Interviewer: The starting design is a 92-residue minibinder against endoribonuclease L-PSP from Actinomycetes.

The target sequence is: MEERIGYSRAVRVDSTLYVSGTATVDTDGKVVGQDTYEQAQYAFEKVDAVLGQAGYTRADAVMVRIYLADGADFEQAMQAYSEAYGAAKPAISVLNVLPFGLPGMLLEVELTAVRDDRGAERA

The binder starts as: SELLKEFKKEAKKNRKQMKQARKLMKKIKKAGSATPEQKKELDKLRKDLFKTHLKLRRISAKDPENQEEMKKPLKEALKNYNEVRKVNKKIN

Here is the predicted structure of the unmutated complex.
């Protein structure tokens, strides 16, 4: 999809990393996770992998946007969120949206991270 | 590598969980229904399979040098979770 419609998984501008909306689907386009809690956990692990590949961590998160489809469980999403980002305490928005067009997909996550002390990095 | 050793250990745990789940699912299918205790047990196995899958994914993300060796077990772990999830949904 990135090549088909022209978007990046993440974009870095100076110290800021913008992570594209992260759906709760695997590489075969199938929904992963039985309920909102599991789907949220999966989405956060996908975001974490992108953060790690770019040299960021969850502690660098400054804004998290969570988009909930009809049928999603708000409390389950917040439980998974708190476990993943409660220590980082980023800004957060949680919005109800129309269905994503893929049956069973309950949420998508968007994230912005900032590293304000990034000189040359050593391995 | 230490990450690859950890990955293999977790993949073995996922396979043991799936072996237990397959035995239980076979019993439920033969009986035509699941008891409340069997529903609870299968749900726990589904959650356990999800946890081991997520851990495998986390380890894999940290170890780009061993990605090829990790691909098949990682796909298998997700497939295991999905198989149990489908049965769990049918009996509830």
């Amino acid at each position: 999809m990135e090549e088909r419609i022209g978007y990046s998984r993440a974009v870095r501008v100076d110290s800021t990393l913008y992570v594209s909306g992260t759906a709760t689907v695997d590489t075969d386009g199938k929904v992963v996770g039985q309920d909102t809690y599991e789907q949220a956990q999966y989405a956060f692990e996908k975001v974490d992998a992108v953060l790690g590949q770019a040299g960021y961590t969850r502690a660098d998160a400054v804004m998290v946007r969570i988009y909930l489809a009809d049928g999603a469980d708000f409390e389950q999403a917040m439980q998974a969120y708190s476990e993943a980002y409660g220590a980082a305490k980023p800004a957060i928005s949680v919005l109800n949206v129309l269905p994503f067009g893929l049956p069973g997909m309950l949420l998508e996550v968007e994230l912005t991270a900032v590293r304000d002390d990034r000189g040359a990095e050593r391995a | 590598s230490e990450l690859l050793k950890e990955f293999k250990k977790e993949a073995k745990k996922n396979r043991k969980q799936m072996k237990q789940a397959r035995k239980l699912m076979k019993k439920i299918k033969k009986a035509g229904s699941a008891t409340p205790e069997q529903k609870k047990e299968l749900d726990k196995l589904r959650k356990d399979l999800f946890k081991t899958h997520l851990k495998l994914r986390r380890i894999s993300a940290k170890d780009p040098e061993n990605q090829e060796e990790m691909k098949k077990p990682l796909k298998e772990a997700l497939k295991n979770y999905n198989e149990v999830r489908k049965v769990n949904k049918k009996i509830n």

How does it sit?

Designer: All the structures and binding changes here are predicted, not measured. On binder helix 2, F50, H53, L54 and R57 cover a patch around the target's E38, Q41 and Y42. Binder R46 and R58 flank them, forming salt bridges to target E38 and E45 respectively. On helix 3, L78, Y81 and R85 meet a target loop spanning D26 to Q34.

Interviewer: Describe how the L54Q candidate binds compared with that parent sequence.

Designer: It is predicted to bind more weakly. Binder L54 rests against target Q41 and Y42, and glutamine leaves no reliable pose. A polar amide probably suits that aromatic surface less well.

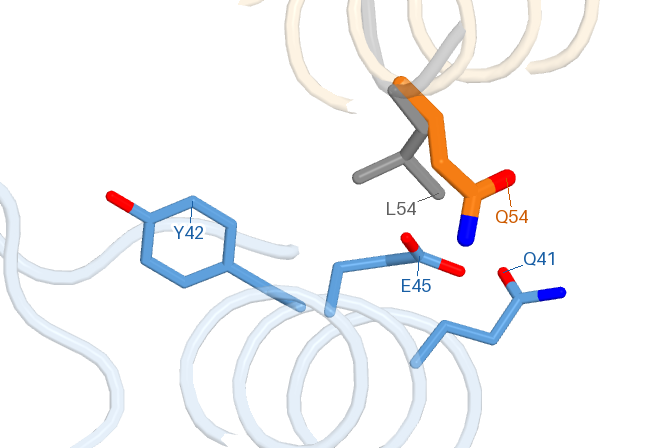
L54Q overlaid on the parent's pose, with the old side chain gray, the new orange, and target Q41, Y42 and E45 blue. These views use one predicted model apiece and draw its polar contacts as dashes; the text goes by what most predictions agree on, which may be fewer bonds.

Interviewer: Would L54R with R58K compromise the binder's hold?

Designer: Yes, a weaker hold is expected, with no dependable placement. A charge replaces the leucine against target Y42, and the partner of target E45 shortens. Either could contribute.

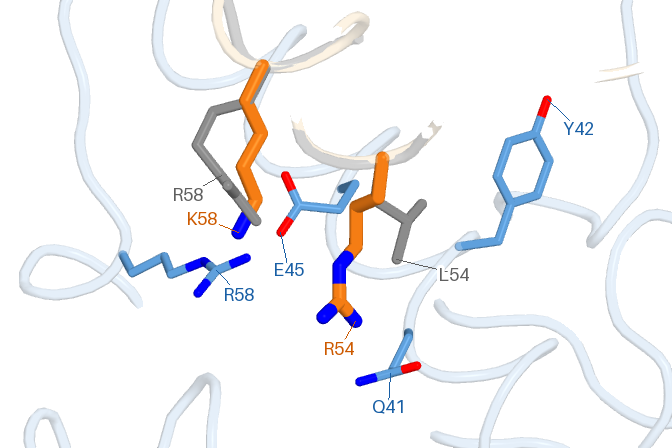
L54R and R58K overlaid near target Q41, Y42, E45 and R58.

Interviewer: Can R58K with Y81V be regarded as beneficial?

Designer: No, the pair is predicted to be detrimental, and its pose is uncertain. Binder Y81 touches target G33 and hydrogen-bonds to E38 and the Q34 backbone. Valine lacks that reach and hydroxyl, a plausible but unisolated cause.

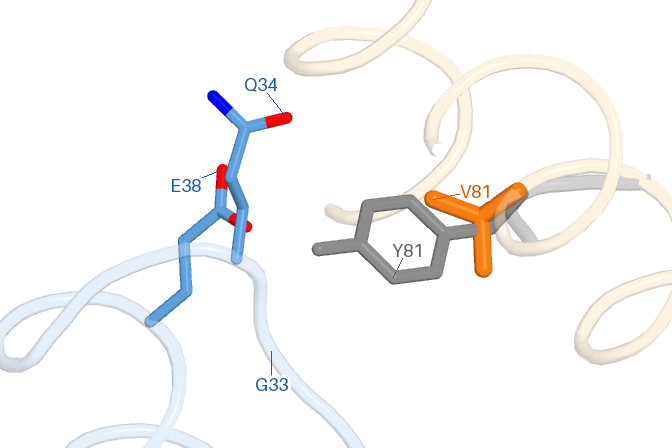
Y81V overlaid near target G33, Q34 and E38.

Interviewer: Does a candidate with R57M, N82V and R85Q gain or lose affinity?

Designer: It gains a great deal of predicted affinity and becomes the parent sequence. Binder R57 lay only against target Y42, whereas methionine's flexible, nonpolar chain also meets E45 and K46. Position 82, previously without a steady partner, reaches target K30. Position 85 goes from leaning on target Q34 to hydrogen-bonding with the backbone of V31 and G33, a natural job for an amide. Neighbouring contacts shift too, and the three mutations share the credit.

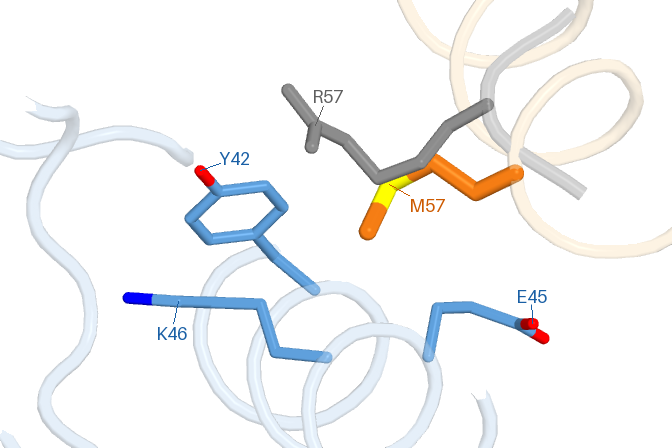
R57M beside target Y42, E45 and K46.

Interviewer: Suppose K89F is introduced. What happens to binding?

Designer: Predicted binding decreases sharply. Binder K89 only grazes target Q34, and the candidate has no trustworthy pose. So slight a contact doesn't explain the loss.

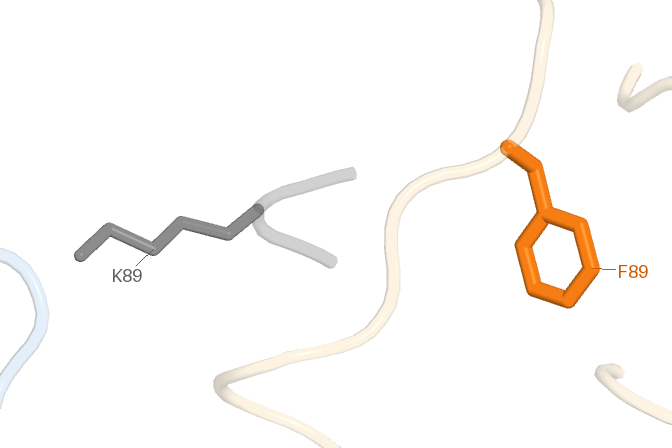
K89F overlaid on the parent's pose, with no target residue close enough to draw.

Interviewer: Does L54F show enhanced affinity over the parent sequence?

Designer: No, computed affinity is greatly diminished, with no clear docking position. Binder L54 now nestles among target Q41, Y42 and E45. Phenylalanine is also hydrophobic, so size or shape is probably the trouble.

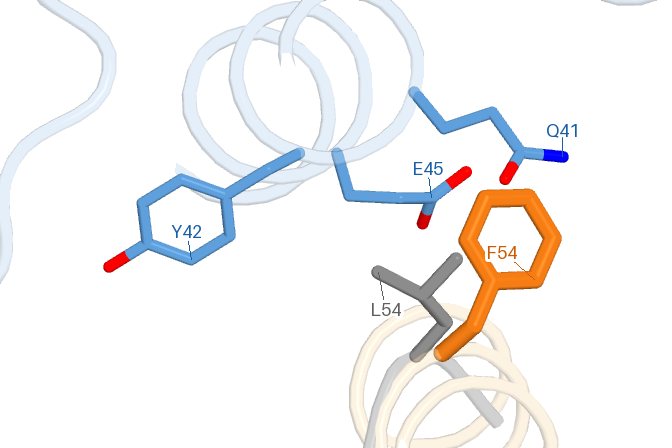
L54F beside target Q41, Y42 and E45.

Interviewer: How does Q67F compare with the parent sequence?

Designer: It is modelled as binding more weakly. Q67, on binder helix 3, brushes target Q53, while phenylalanine finds no lasting partner. The contacts explain little here.

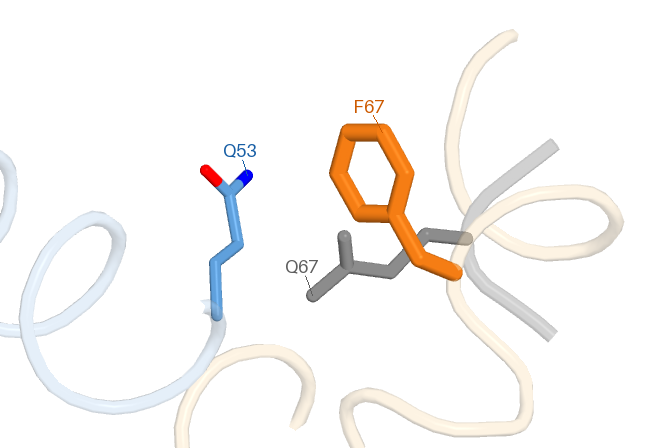
Q67F near target Q53.

Interviewer: Would M57R, R58E and N88D together compromise the hold?

Designer: Yes, severely, according to the prediction, and no convincing pose remains. The mutations remove methionine's packing, put an acid opposite target E45 where there was a salt bridge, and alter binder N88, which hydrogen-bonds to target Q34. Charge repulsion may contribute, but the effects can't be separated.

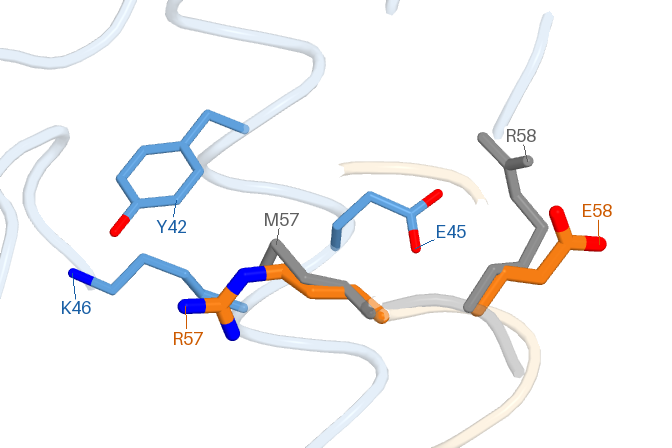
M57R and R58E beside target Y42, E45 and K46.

Interviewer: Is F50L with E65D beneficial for engaging the target?

Designer: Yes, the pair is predicted to help, and both join the parent sequence. Binder F50 touched target E38, Q41 and Y42, while the smaller leucine keeps only E38. Binder loop position 65 has no steady contact either way. The binder also loses L78's contact with target V32 and Y81's hydrogen bond to target E38, so the contacts don't account for the gain.

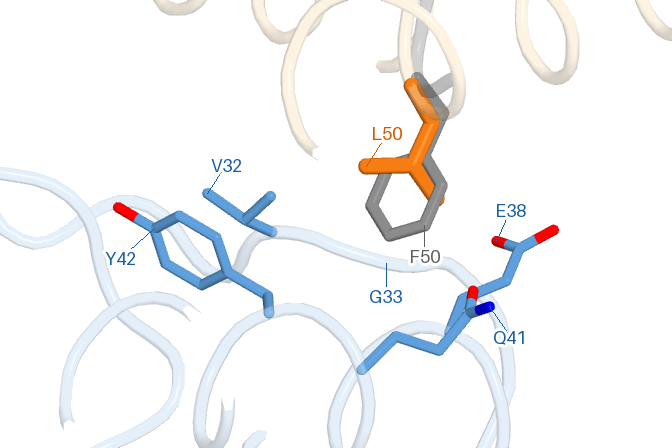
F50L among target V32, G33, E38, Q41 and Y42.

Interviewer: Tell me whether combining D43S, R46D and R58V gains or loses affinity.

Designer: It loses much of its predicted affinity and has no settled pose. Binder D43 only skims target Q34, but the two arginines paired with target E38 and E45. Removing both bridges and placing an acid near E38 is the likely cost.

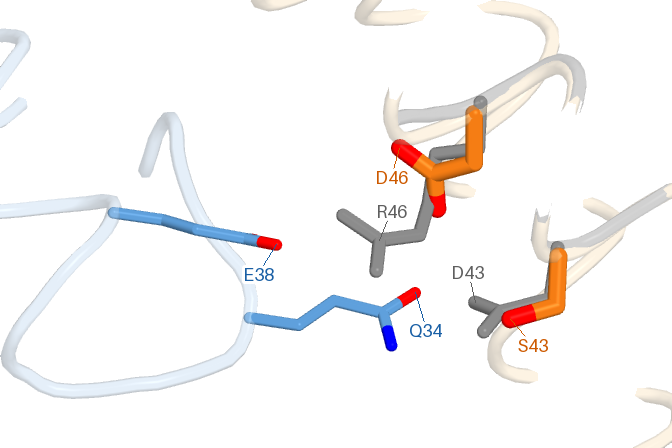
R46D and D43S overlaid near target Q34 and E38.

Interviewer: What happens with R58K alone?

Designer: Predicted binding stays put, so the parent sequence keeps arginine. Lysine preserves the packing and salt bridge with target E45, and likewise sits near the target's own positively charged R58. Either cation seems to serve, which points to L54R and Y81V in the earlier pairs.

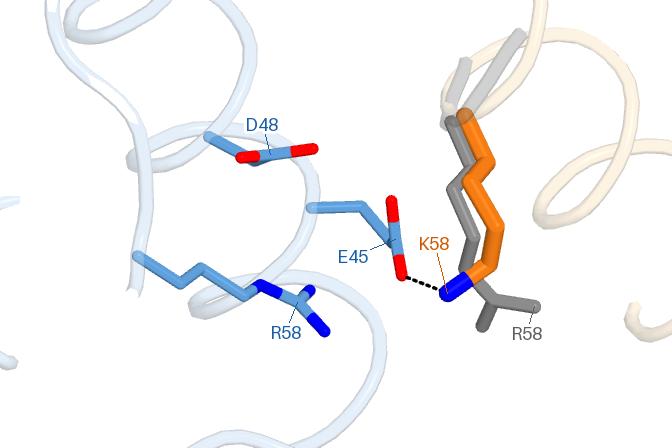
Binder R58K beside target E45, D48 and R58.

Interviewer: Does K89T enhance affinity?

Designer: No, computed affinity is comparable, and lysine stays. Both residues just brush target Q34. The charge appears dispensable, so phenylalanine's problem here may have been its bulk or hydrophobicity.

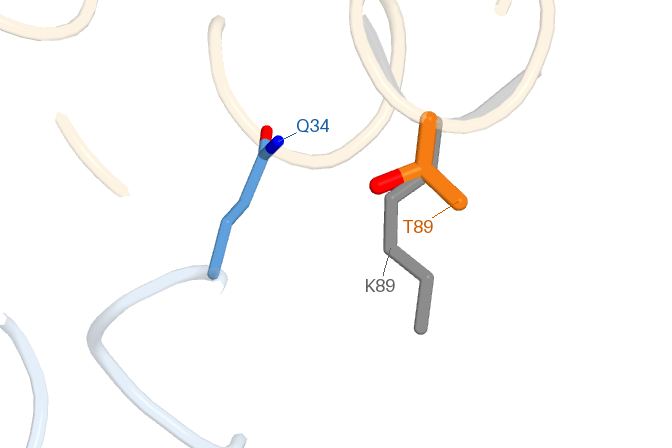
K89T near target Q34.

Interviewer: Describe how the candidate with L54Y and R58Y binds.

Designer: Far more weakly than the parent sequence, in the prediction, and without a reliable placement. One ring probably crowds leucine's site by target Q41 and Y42, while the other cannot form the salt bridge to target E45.

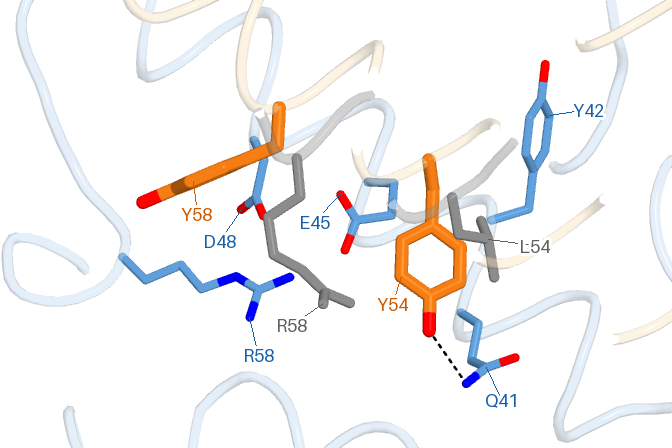
L54Y and R58Y among target Q41, Y42, E45, D48 and R58.

Interviewer: Would R46T with K89Q compromise the hold?

Designer: Yes, a much weaker hold is expected, with the pose unresolved. Binder R46 hydrogen-bonds to target Q34 and pairs with E38, and threonine is short and uncharged. Since peripheral position 89 tolerates threonine, R46T is the stronger suspect.

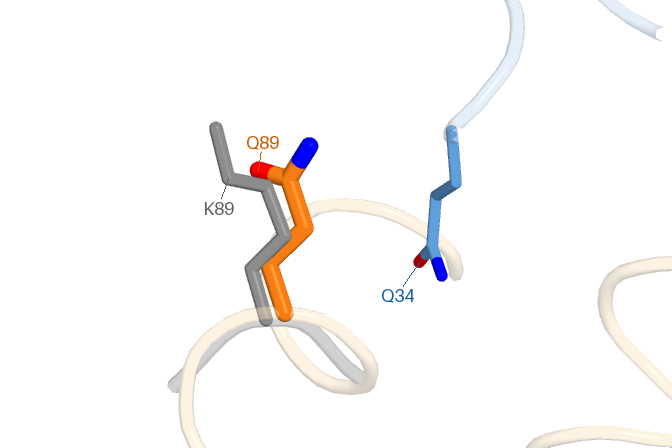
K89Q overlaid near target Q34.

Interviewer: Can L50V with L78A be considered beneficial?

Designer: No, it is modelled as strongly detrimental. Binder V50 keeps target E38 and adds Y42, but A78 gives up leucine's contacts with target D26 and Y42. Binder Q85 also loses its bond to target V31, although H53 and Y81 gain hydrogen bonds. Alanine may be too short to fill this space.

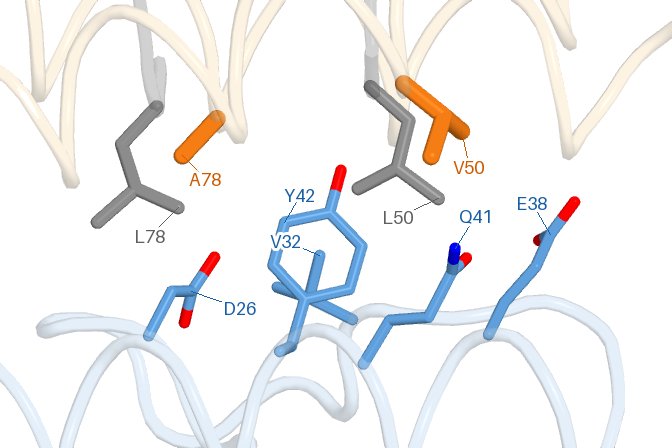
L50V and L78A among target D26, V32, E38, Q41 and Y42.

Interviewer: Does L74K with Q85K gain or lose affinity?

Designer: Predicted affinity drops steeply. Binder position 74 has no steady partner before or after. K85 keeps the backbone bond to target V31 but loses G33 and Q34, and binder L78 slips from target D26 and Y42 to V32. Lysine can only donate hydrogen bonds, so it may fit this loop less well than glutamine, though L74K could also matter.

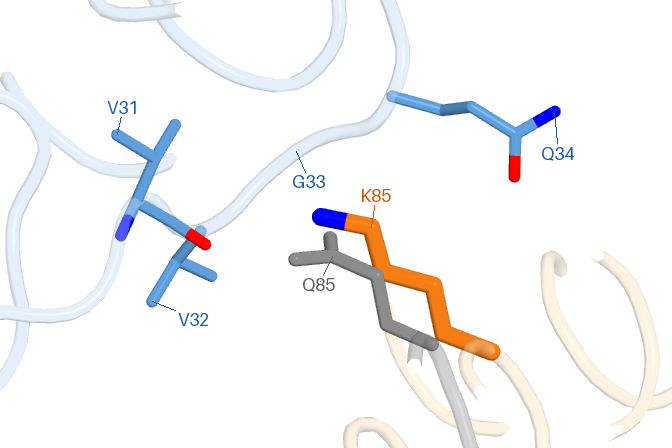
Q85K beside target V31, V32, G33 and Q34.

Interviewer: If P64Q goes in, what happens to binding?

Designer: Predicted binding increases, and the mutation joins the parent sequence. Proline in this binder loop had no lasting contact, while glutamine lies against target G52. Glycine leaves the helix surface open, which a longer side chain may exploit; a more flexible loop could also help.

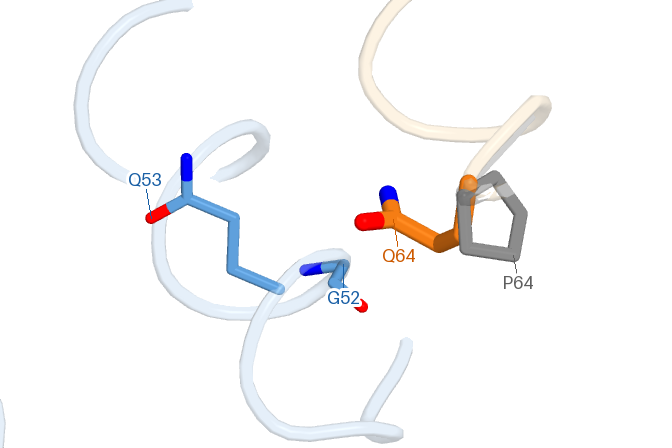
P64Q near target G52 and Q53.

Interviewer: Does Q64Y with Q85T show enhanced affinity?

Designer: No, modelled affinity is much diminished, and no firm pose emerges. A bulky ring replaces the glutamine on target G52, and threonine is probably too short to reach the backbone of target V31 and G33. Neither effect is isolated.

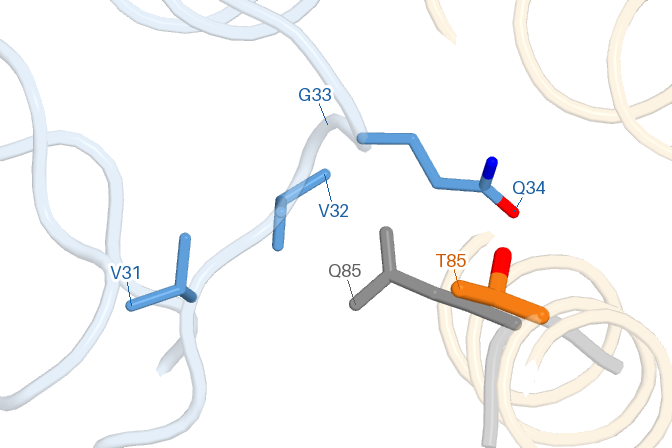
Q85T beside target V31, V32, G33 and Q34.

Interviewer: How does M57H with V82W compare with the parent sequence?

Designer: It is predicted to bind far more weakly. Tryptophan keeps target K30, adds V31 and V32, and hydrogen-bonds to D26. But histidine retains only target E45, dropping Y42 and K46, and binder H53 and L78 also leave Y42. Extra contact with the loop apparently cannot make up for uncovering that tyrosine.

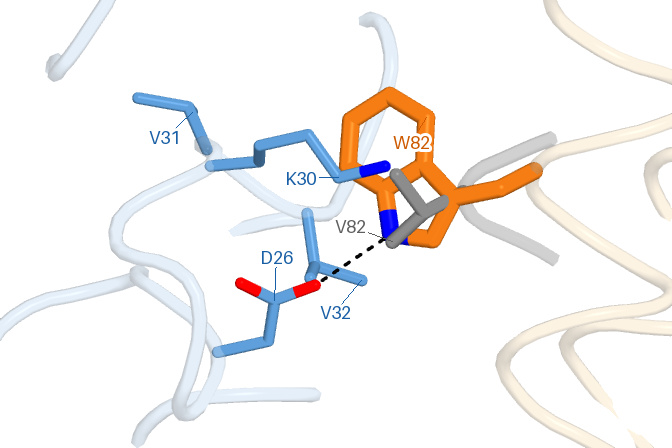
V82W beside target D26, K30, V31 and V32.

Interviewer: Which design comes out best overall?

Designer: The one carrying F50L, R57M, P64Q, E65D, N82V and R85Q. It is predicted to bind far better than the start, with a confidently modelled interface.

Its sequence is: SELLKEFKKEAKKNRKQMKQARKLMKKIKKAGSATPEQKKELDKLRKDLLKTHLKLMRISAKDQDNQEEMKKPLKEALKNYVEVQKVNKKIN

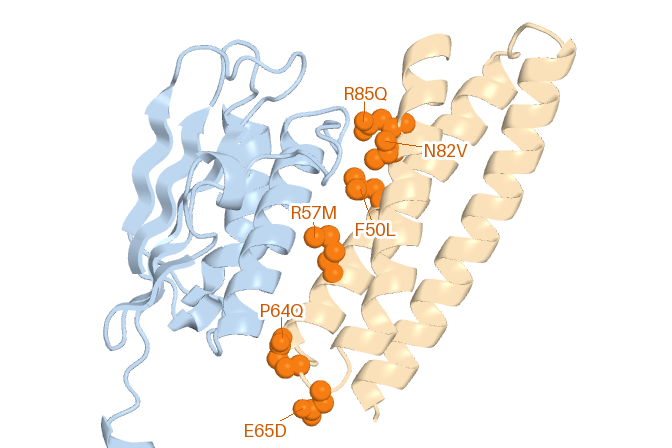
The whole final complex, with the target pale blue, the binder pale orange and side chains that differ from the start as orange spheres.

Interviewer: What does this target want from a binder?

Designer: The predictions favor moderately sized, mostly nonpolar side chains around target Y42 and its neighbours, supplied by binder L50, H53, L54, M57 and L78. Leucine at 54 outperforms every alternative tried. They also favor positive charges on either side: arginine at binder 46 for target E38, and arginine or lysine at binder 58 for target E45.

Along the target's loop from K30 to Q34, they favor binder Y81 and V82 for packing, with the amides of Q85 and N88 for hydrogen bonds. Glutamine at binder 64 extends the interface to target G52.

They disfavor aromatic rings at binder 54, 67 and 89, acids facing the target's glutamates, and shorter side chains at binder 78, 81 and 85, though the last two lessons rest on combined mutations.